# Designing a minibinder against a phage integrase family protein

A phenylalanine is the only aromatic residue at this binding site, where it sits on a helix among leucines and charged side chains. The target is a phage integrase family protein from Actinomycetes, possibly a single domain of it, and the binder is a helical protein of 69 residues.

Target sequence: MLAPSEVDALRAALRTHRDRAMLEAMLLGGLRRCEVLGLRLADADAGQRRLFVAEGKGGRQRIVPVSARFFASLGKYLDQERPPSATTERVFVVLKGPRRGAPLSAAGVDEIFDGARLGRT

Starting binder: SPPSEETLRRAREVWEAAAREAVRRFGPDSDLSEFFRDNADAFVRWFAKNATPGMSPEMGAILFIIKNY

Co-folded model of the target and the binder:
């Protein structure tokens, strides 16, 4: 497990369940950032703790088992944070501002995980 | 101020340990294992340039993975 104390510290510094779920998908599930951003609501199987990853490396689909921690974070995000007005089937969407409900972009992820912001006390 | 030479040496060691863990967990041919093999120098350079004061190499590695994987 990659530096568990540092993963826990980063998760505590994140402000949303959305961001915790994204972190957990990448670090605990081994998903690429683009795979996380491309997830659709139908791709997540909480009952079996699996994600369907449609276009991984080499263009092949795969089913990825992911930890209970991810599905707990995902559940809270879907229940408490994801706007019900979002029209996209993408799991991860913008939560604030004029683009609220639009699919989250790679640039959006870069801003969330900006080390200067996360390292501040 | 930039990380010390000792901290940069430790950053490379942290990266290599994470690479071994990725091989154990996901296999040597997994995308994440390949990413670790290909990016050790890039990570250390990025950490030298971008680490905030007090940032551990472990936190730096996690952030680099999120931004680049």
């Amino acid at each position: 497990m990659l530096a568990p104390s540092e993963v826990d510290a980063l998760r505590a510094a994140l402000r949303t369940h959305r961001d915790r779920a994204m972190l957990e998908a990448m670090l605990l599930g081994g998903l690429r950032r683009c795979e996380v951003l491309g997830l659709r609501l139908a791709d997540a199987d909480a009952g079996q703790r699996r994600l369907f990853v449609a276009e991984g490396k080499g263009g092949r689909q795969r089913i990825v088992p992911v930890s209970a921690r991810f599905f707990a974070s995902l559940g809270k995000y879907l229940d408490q944070e994801r706007p019900p007005s979002a029209t996209t089937e993408r799991v991860f969407v913008v939560l604030k501002g004029p683009r609220r409900g639009a699919p989250l972009s790679a640039a959006g992820v870069d801003e969330i995980f900006d080390g200067a912001r996360l390292g501040r006390t | 101020s930039p990380p010390s030479e000792e901290t940069l040496r430790r950053a490379r060691e942290v990266w290599e340990a994470a690479a071994r863990e990725a091989v154990r967990r996901f296999g040597p041919d997994s995308d994440l294992s390949e990413f670790f093999r290909d990016n050790a120098d890039a990570f250390v350079r990025w950490f030298a340039k971008n680490a905030t004061p007090g940032m551990s190499p472990e936190m730096g590695a996690i952030l680099f993975i999120i931004k680049n994987y």

Structures and binding effects alike are computed in silico, not measured. Each step mutates the parent, meaning the best binder so far, and is compared with it. Target residues are marked as such, and all others belong to the binder.

## The first and third helices

Step 1. Should the A18L, R25P, I62L variant be considered a downgrade from the starting design?

Result: No, a predicted upgrade, and it becomes the parent. On the first helix, Leu18 adds target Ala3 to alanine's contact with target Leu2. On the third, Leu62 keeps target Glu6 and Val7 and also reaches Leu27. The added nonpolar contact may outweigh the hydrogen bond to target Leu28's backbone that is lost when loop residue Arg25 becomes proline.

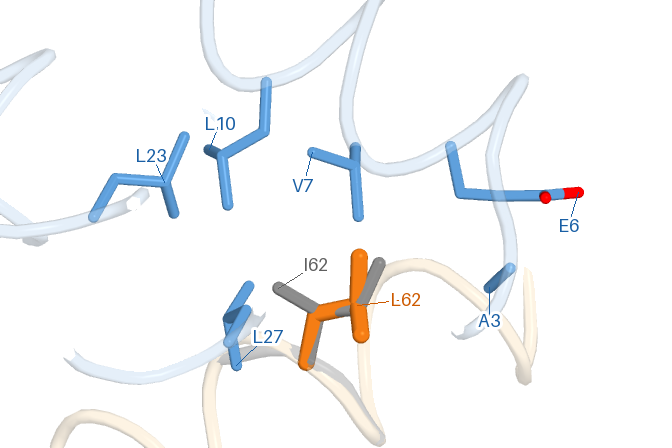
I62L near target Glu6, Val7 and Leu27, with the old side chain gray, the new one orange and target residues blue. The close-ups each come from a single predicted structure, whose polar contacts are dashed; the description keeps to bonds found in a majority of the models.

Step 2. Would L18M with L63I tighten or loosen the grip on the target?

Result: Tighten it, the model predicts, and both are carried forward. Met18 touches only target Leu2, while position 63, on the third helix, trades target Leu10 for Leu118. Nearby, Lys67 gains contact with target Phe113. These shifts do not clearly explain the gain.

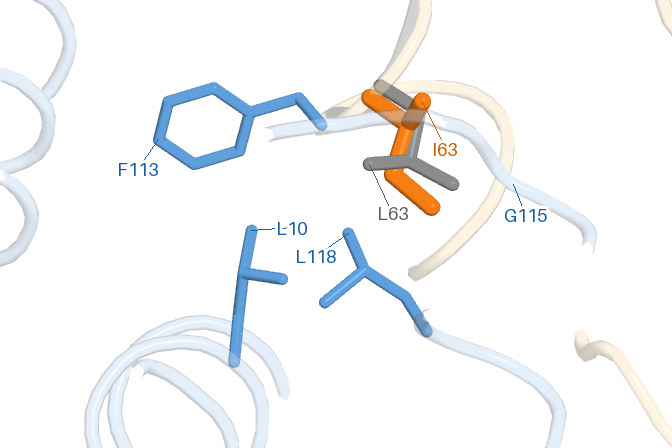
L63I beside target Leu10, Phe113 and Leu118.

## The loops and their neighboring helices

Step 3. Is F26Y with S56D likely to strengthen binding?

Result: No, predicted binding is far weaker. Phe26, in a loop, lies against target Leu28, Gly29 and Gly30. Tyrosine hydrogen-bonds to the backbone of target Leu28 and touches Met1, but leaves Gly30. In another loop, Asp56 loses serine's faint contact with target Glu6, perhaps because like charges repel.

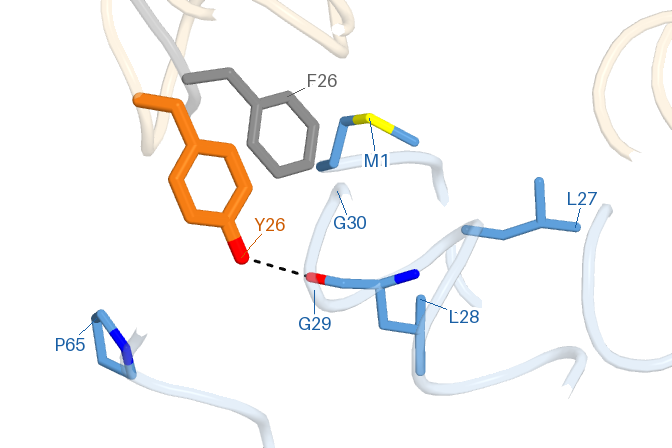
F26Y beside target Met1, Leu28, Gly29 and Gly30.

Step 4. Is the D31W, E58H, M59N variant a downgrade from the parent?

Result: Yes, a large predicted downgrade, and the model cannot place the binder reliably. In the parent, Asp31 on the second helix forms a salt bridge with target Arg32, Glu58 touches target Glu6, and Met59 covers target Glu6, Ala9 and Leu10. Removing both a charge pair and a nonpolar side chain may be too much.

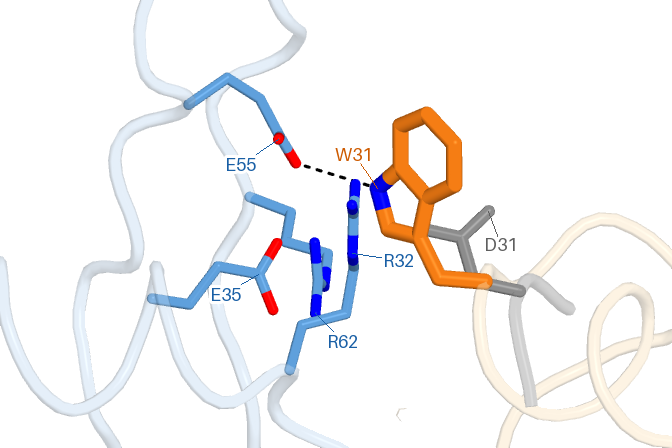
D31W with target Arg32, Glu35, Glu55 and Arg62.

## The third helix and the binder's tail

Step 5. Would L62I with I63F tighten or loosen the grip?

Result: Tighten it, by prediction, making this the new parent. Position 62 returns to isoleucine with the same partners. Where Ile63 touched target Leu118, Phe63 spans target Leu10, Phe113, Ala116 and Arg117, and the binder's Trp46 and Asn50 also engage that arginine. The broad ring plausibly fills this largely nonpolar patch better, though it is not tested alone.

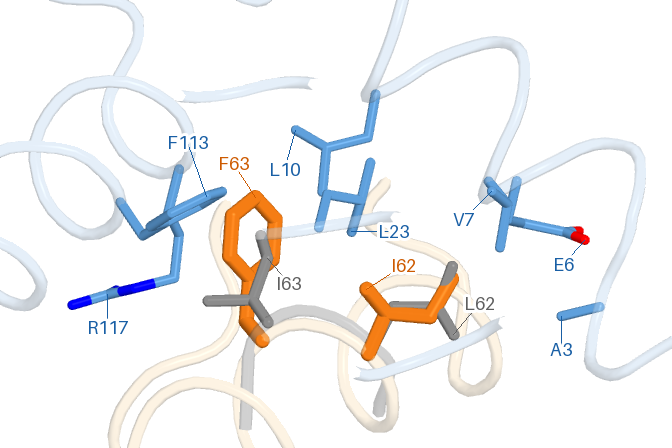
L62I and I63F among target Val7, Leu10, Phe113 and Arg117.

Step 6. Is I66L with Y69W likely to strengthen binding?

Result: No, it is predicted to weaken it. Leu66 adds target Leu23, Met26 and Leu27 to isoleucine's contact with Phe113. At the binder's tip, Trp69 gains hydrogen bonds to the backbone of target Leu31 and Arg33, but stops resting on target Gly30. The richer contacts do not explain the decline.

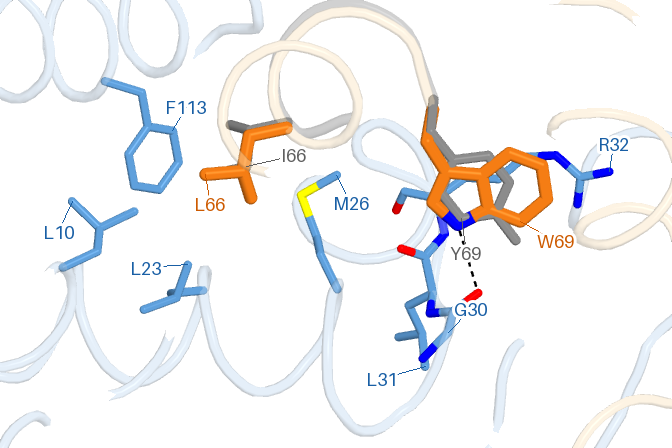
I66L and Y69W near target Leu23, Met26, Gly30, Leu31 and Phe113.

Step 7. Should the F26I, E58T, K67W variant count as a downgrade?

Result: Yes, a large one in the model. Lys67 forms salt bridges with target Asp110 and Asp114, and tryptophan touches both without offering a charge. Ile26 loses phenylalanine's hold on the target's glycine loop. Thr58 removes a like charge beside target Glu6, but any benefit appears to be swamped.

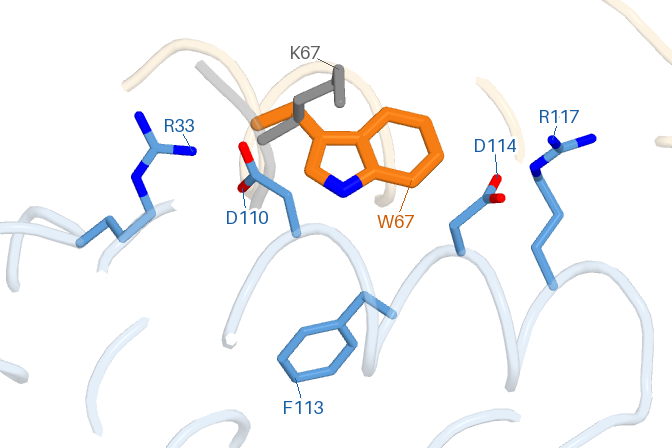
K67W beside target Asp110, Phe113 and Asp114.

## The second helix and the contacts around it

Step 8. Would F26M with E34Y tighten or loosen the grip?

Result: Loosen it, according to the prediction. The binder's Met26 only grazes target Leu28, Gly29 and Gly30, while position 34 has no lasting target contact before or after. Glycines leave the backbone exposed, and a flat ring probably covers it better than a flexible chain.

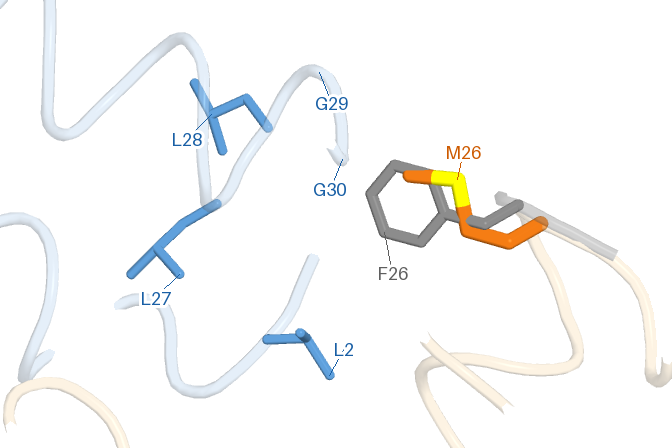
F26M beside target Leu28, Gly29 and Gly30.

Step 9. Is F63L with K67Q likely to strengthen binding?

Result: No, computed binding weakens. Leu63 keeps target Leu10, Phe113 and Arg117 but misses Ala116. Gln67 replaces the salt bridges with hydrogen bonds to target Asp114 and the backbone of Asp110. Either the smaller side chain or the missing charge could be responsible.

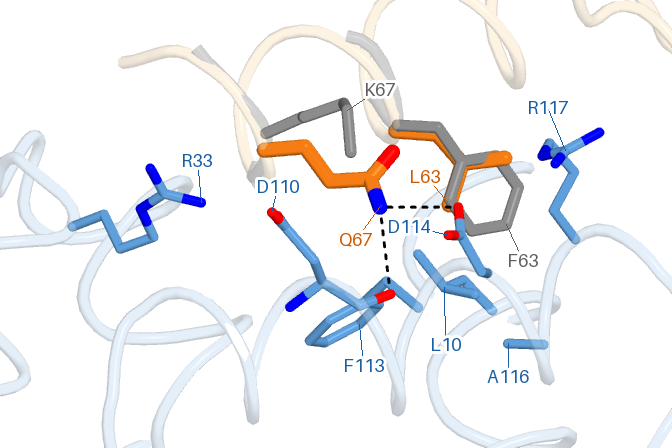
F63L and K67Q near target Leu10, Asp110, Phe113, Asp114 and Ala116.

Step 10. Is the S56R, F63D variant a downgrade?

Result: Yes, a steep predicted downgrade. Arg56 forms a salt bridge with target Glu6, and Asp63 forms one with target Arg117. However, Asp63 gives up target Leu10, Phe113 and Ala116 and lies near the like-charged Asp114. New charge pairs seem a poor exchange for the ring's nonpolar contact.

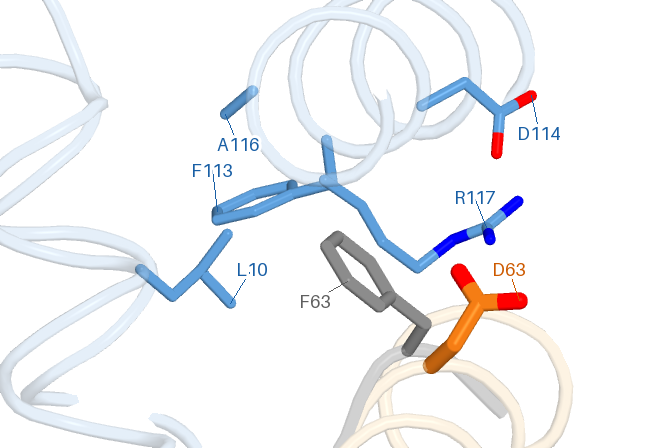
F63D among target Leu10, Phe113, Asp114 and Arg117.

Step 11. Would N50D with F63Y tighten or loosen the grip?

Result: Loosen it, in the model. Tyr63 hydrogen-bonds to the backbone of target Arg117 but loses target Ala116. On the second helix, Asp50 merely brushes that arginine, without Asn50's backbone hydrogen bond, and Trp46 loses touch with it. The fit around the arginine may be disturbed.

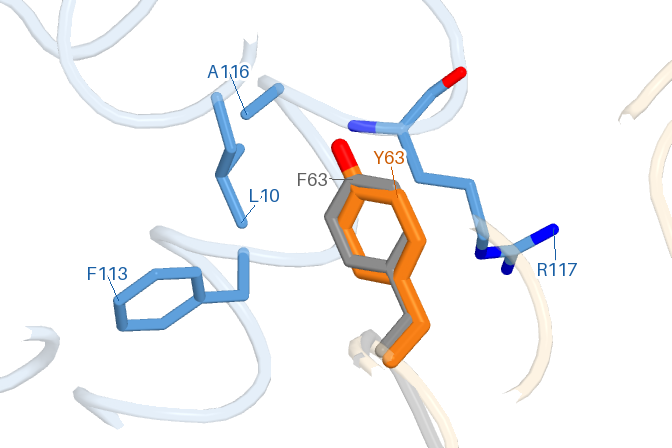
F63Y beside target Leu10, Phe113, Ala116 and Arg117.

## The central patch and its margins

Step 12. Is the E58R, I66N, Y69H combination likely to strengthen binding?

Result: No, predicted binding falls sharply, and no reliable complex emerges. Arg58 could in principle complement target Glu6. But Ile66, which touches target Phe113, turns polar, and Tyr69, which covers target Met26 and Gly30 through Arg32, shrinks. Lost packing is a plausible cause, though the new contacts are unknown.

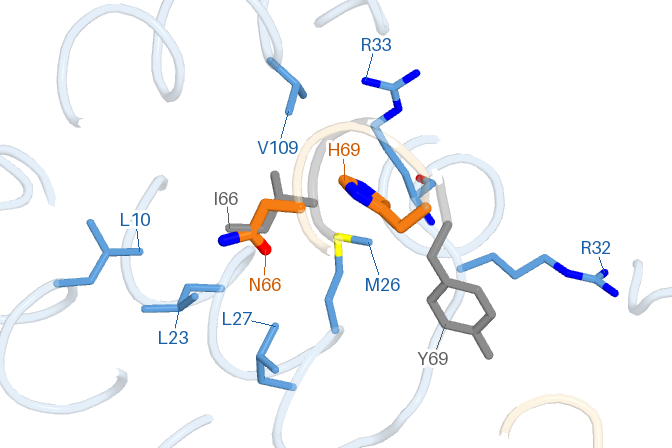
I66N and Y69H, laid onto the parent's pose, near target Leu23, Met26, Leu27 and Arg32.

Step 13. Should the F36M, I65T variant be considered a downgrade?

Result: Yes, a predicted downgrade. Phe36 on the second helix rests against target Leu2, which methionine scarcely reaches. Thr65, like isoleucine, only skims target Met26 and Leu27, and Tyr69 loses that methionine. Even marginal nonpolar side chains may help support the interface.

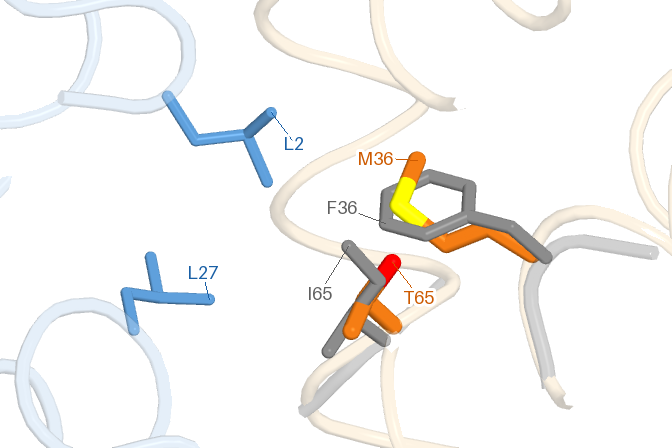
F36M and I65T with target Leu2 and Leu27.

Step 14. Would E21Y with M59F tighten or loosen the grip?

Result: Loosen it greatly, the model predicts. Position 21 swaps a faint contact with target Leu2 for one with Met1. Met59 lies against target Glu6 and Leu10, whereas Phe59 finds no stable partner and the binder shifts position. A rigid ring may not fit where methionine does.

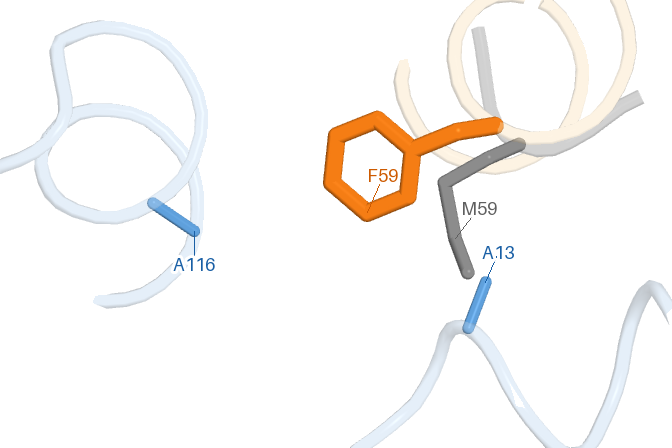
M59F near target Ala13 and Ala116, with the old binder laid onto the new pose.

## The target's glycine loop and charged residues

Step 15. Is the M18L, F26Y, Y69W combination likely to strengthen binding?

Result: No, it is expected to weaken it. Leu18 adds target Met1 to Leu2, but Tyr26 makes no lasting contact. Trp69 keeps the hydrogen bond to target Gly30's backbone yet rests only on Arg32. Both larger side chains seem to fit this loop less well.

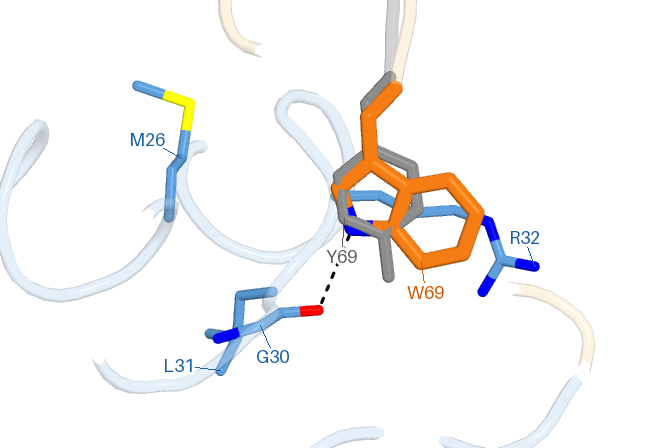
Y69W beside target Met26, Gly30, Leu31 and Arg32.

Step 16. Is the F36I, K67R variant a downgrade?

Result: Yes, by prediction. Ile36 hardly reaches target Leu2, much like methionine in step 13. Arg67 keeps the salt bridge to target Asp114 but only touches Asp110. Lysine may be better placed to pair with both aspartates.

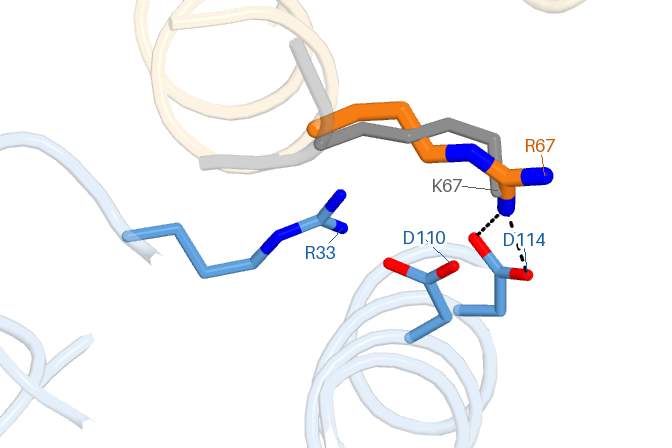
K67R with target Arg33, Asp110 and Asp114.

Step 17. Would W46Y with Y69I tighten or loosen the grip?

Result: Loosen it substantially, in the model. Tyr46 only grazes target Arg117, which tryptophan lies against. Ile69 keeps target Met26 and Arg32 but loses Leu31 and all contact with Gly30, hydrogen bond included. Both smaller side chains probably leave surface uncovered.

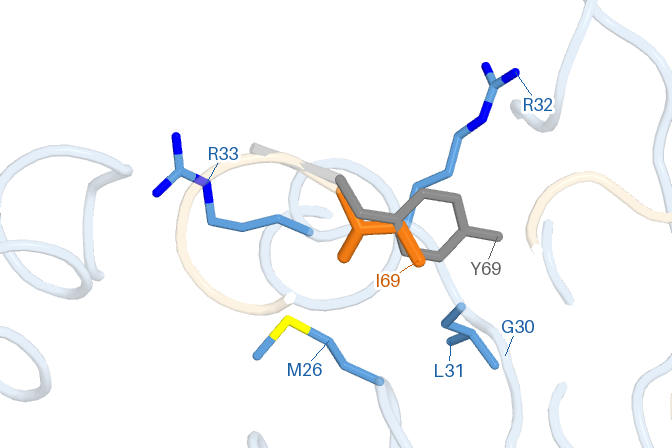
Y69I beside target Met26, Gly30, Leu31 and Arg32.

Step 18. Is L32E with F63Y likely to strengthen binding?

Result: No, predicted binding is much weaker. Tyr63 again bonds to target Arg117's backbone, but loses both target Phe113 and Ala116. Position 32, on the second helix, stays marginal, trading target Leu2 for Arg62, while Phe26 slips off target Leu28 and Gly29. The larger drop than in step 11 suggests that the glutamate adds a cost.

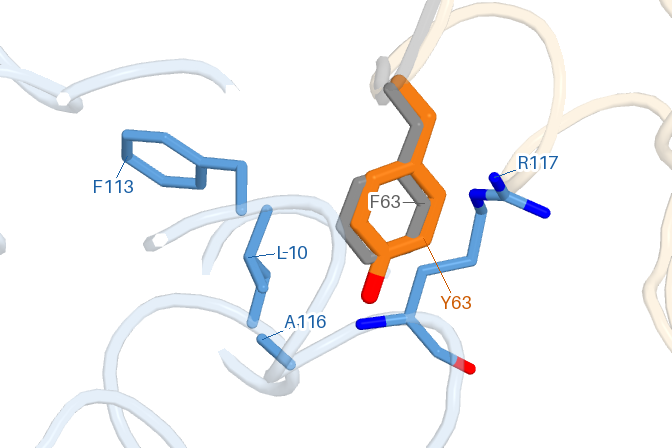
F63Y with target Leu10, Phe113, Ala116 and Arg117.

Step 19. Should the F26Y, S56D, Y69F variant count as a downgrade?

Result: Yes, a predicted downgrade. Phe69 keeps target Leu31 and Arg32, but loses target Met26 and the hydrogen bond to Gly30, probably for want of a hydroxyl. Tyr26 leaves target Leu28 and Gly29 for Leu2 and a bond to Leu27's backbone. Asp56 places a negative charge near target Glu6.

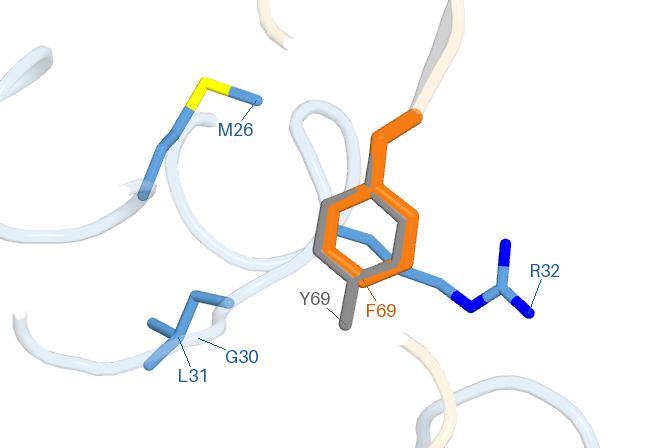
Y69F beside target Met26, Gly30, Leu31 and Arg32.

## What this target wants

The best design comes from step 5 and differs from the start by A18M, R25P and L63F. Its predicted binding is far better, and its interface is modelled with confidence.

Final binder: SPPSEETLRRAREVWEAMAREAVRPFGPDSDLSEFFRDNADAFVRWFAKNATPGMSPEMGAIFFIIKNY

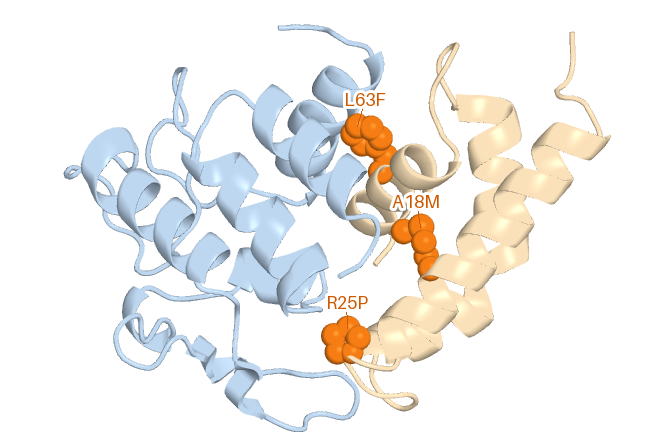
The final complex, with the target pale blue, the binder pale orange and side chains that differ from the start as orange spheres.

Since every step combines mutations, preferences at single positions are inferences. The predictions favor a nonpolar face on the third helix, with Phe63 across target Leu10, Phe113, Ala116 and Arg117, flanked by flexible Met59 and by Ile62 and Ile66. Around target Gly30 they favor Phe26 and Tyr69, the latter supplying a hydrogen bond. Met18 and Phe36 cover target Leu2, and Trp46 lies against target Arg117. Charge appears useful at Lys67, between target Asp110 and Asp114, and at Asp31, opposite target Arg32.

The predictions disfavor variants with polar or charged groups at 63, a ring at 59, an acid at 56, or a replacement for Phe26, Lys67 or Tyr69. Extra hydrogen bonds and salt bridges do not appear to repay the loss of well-fitted packing.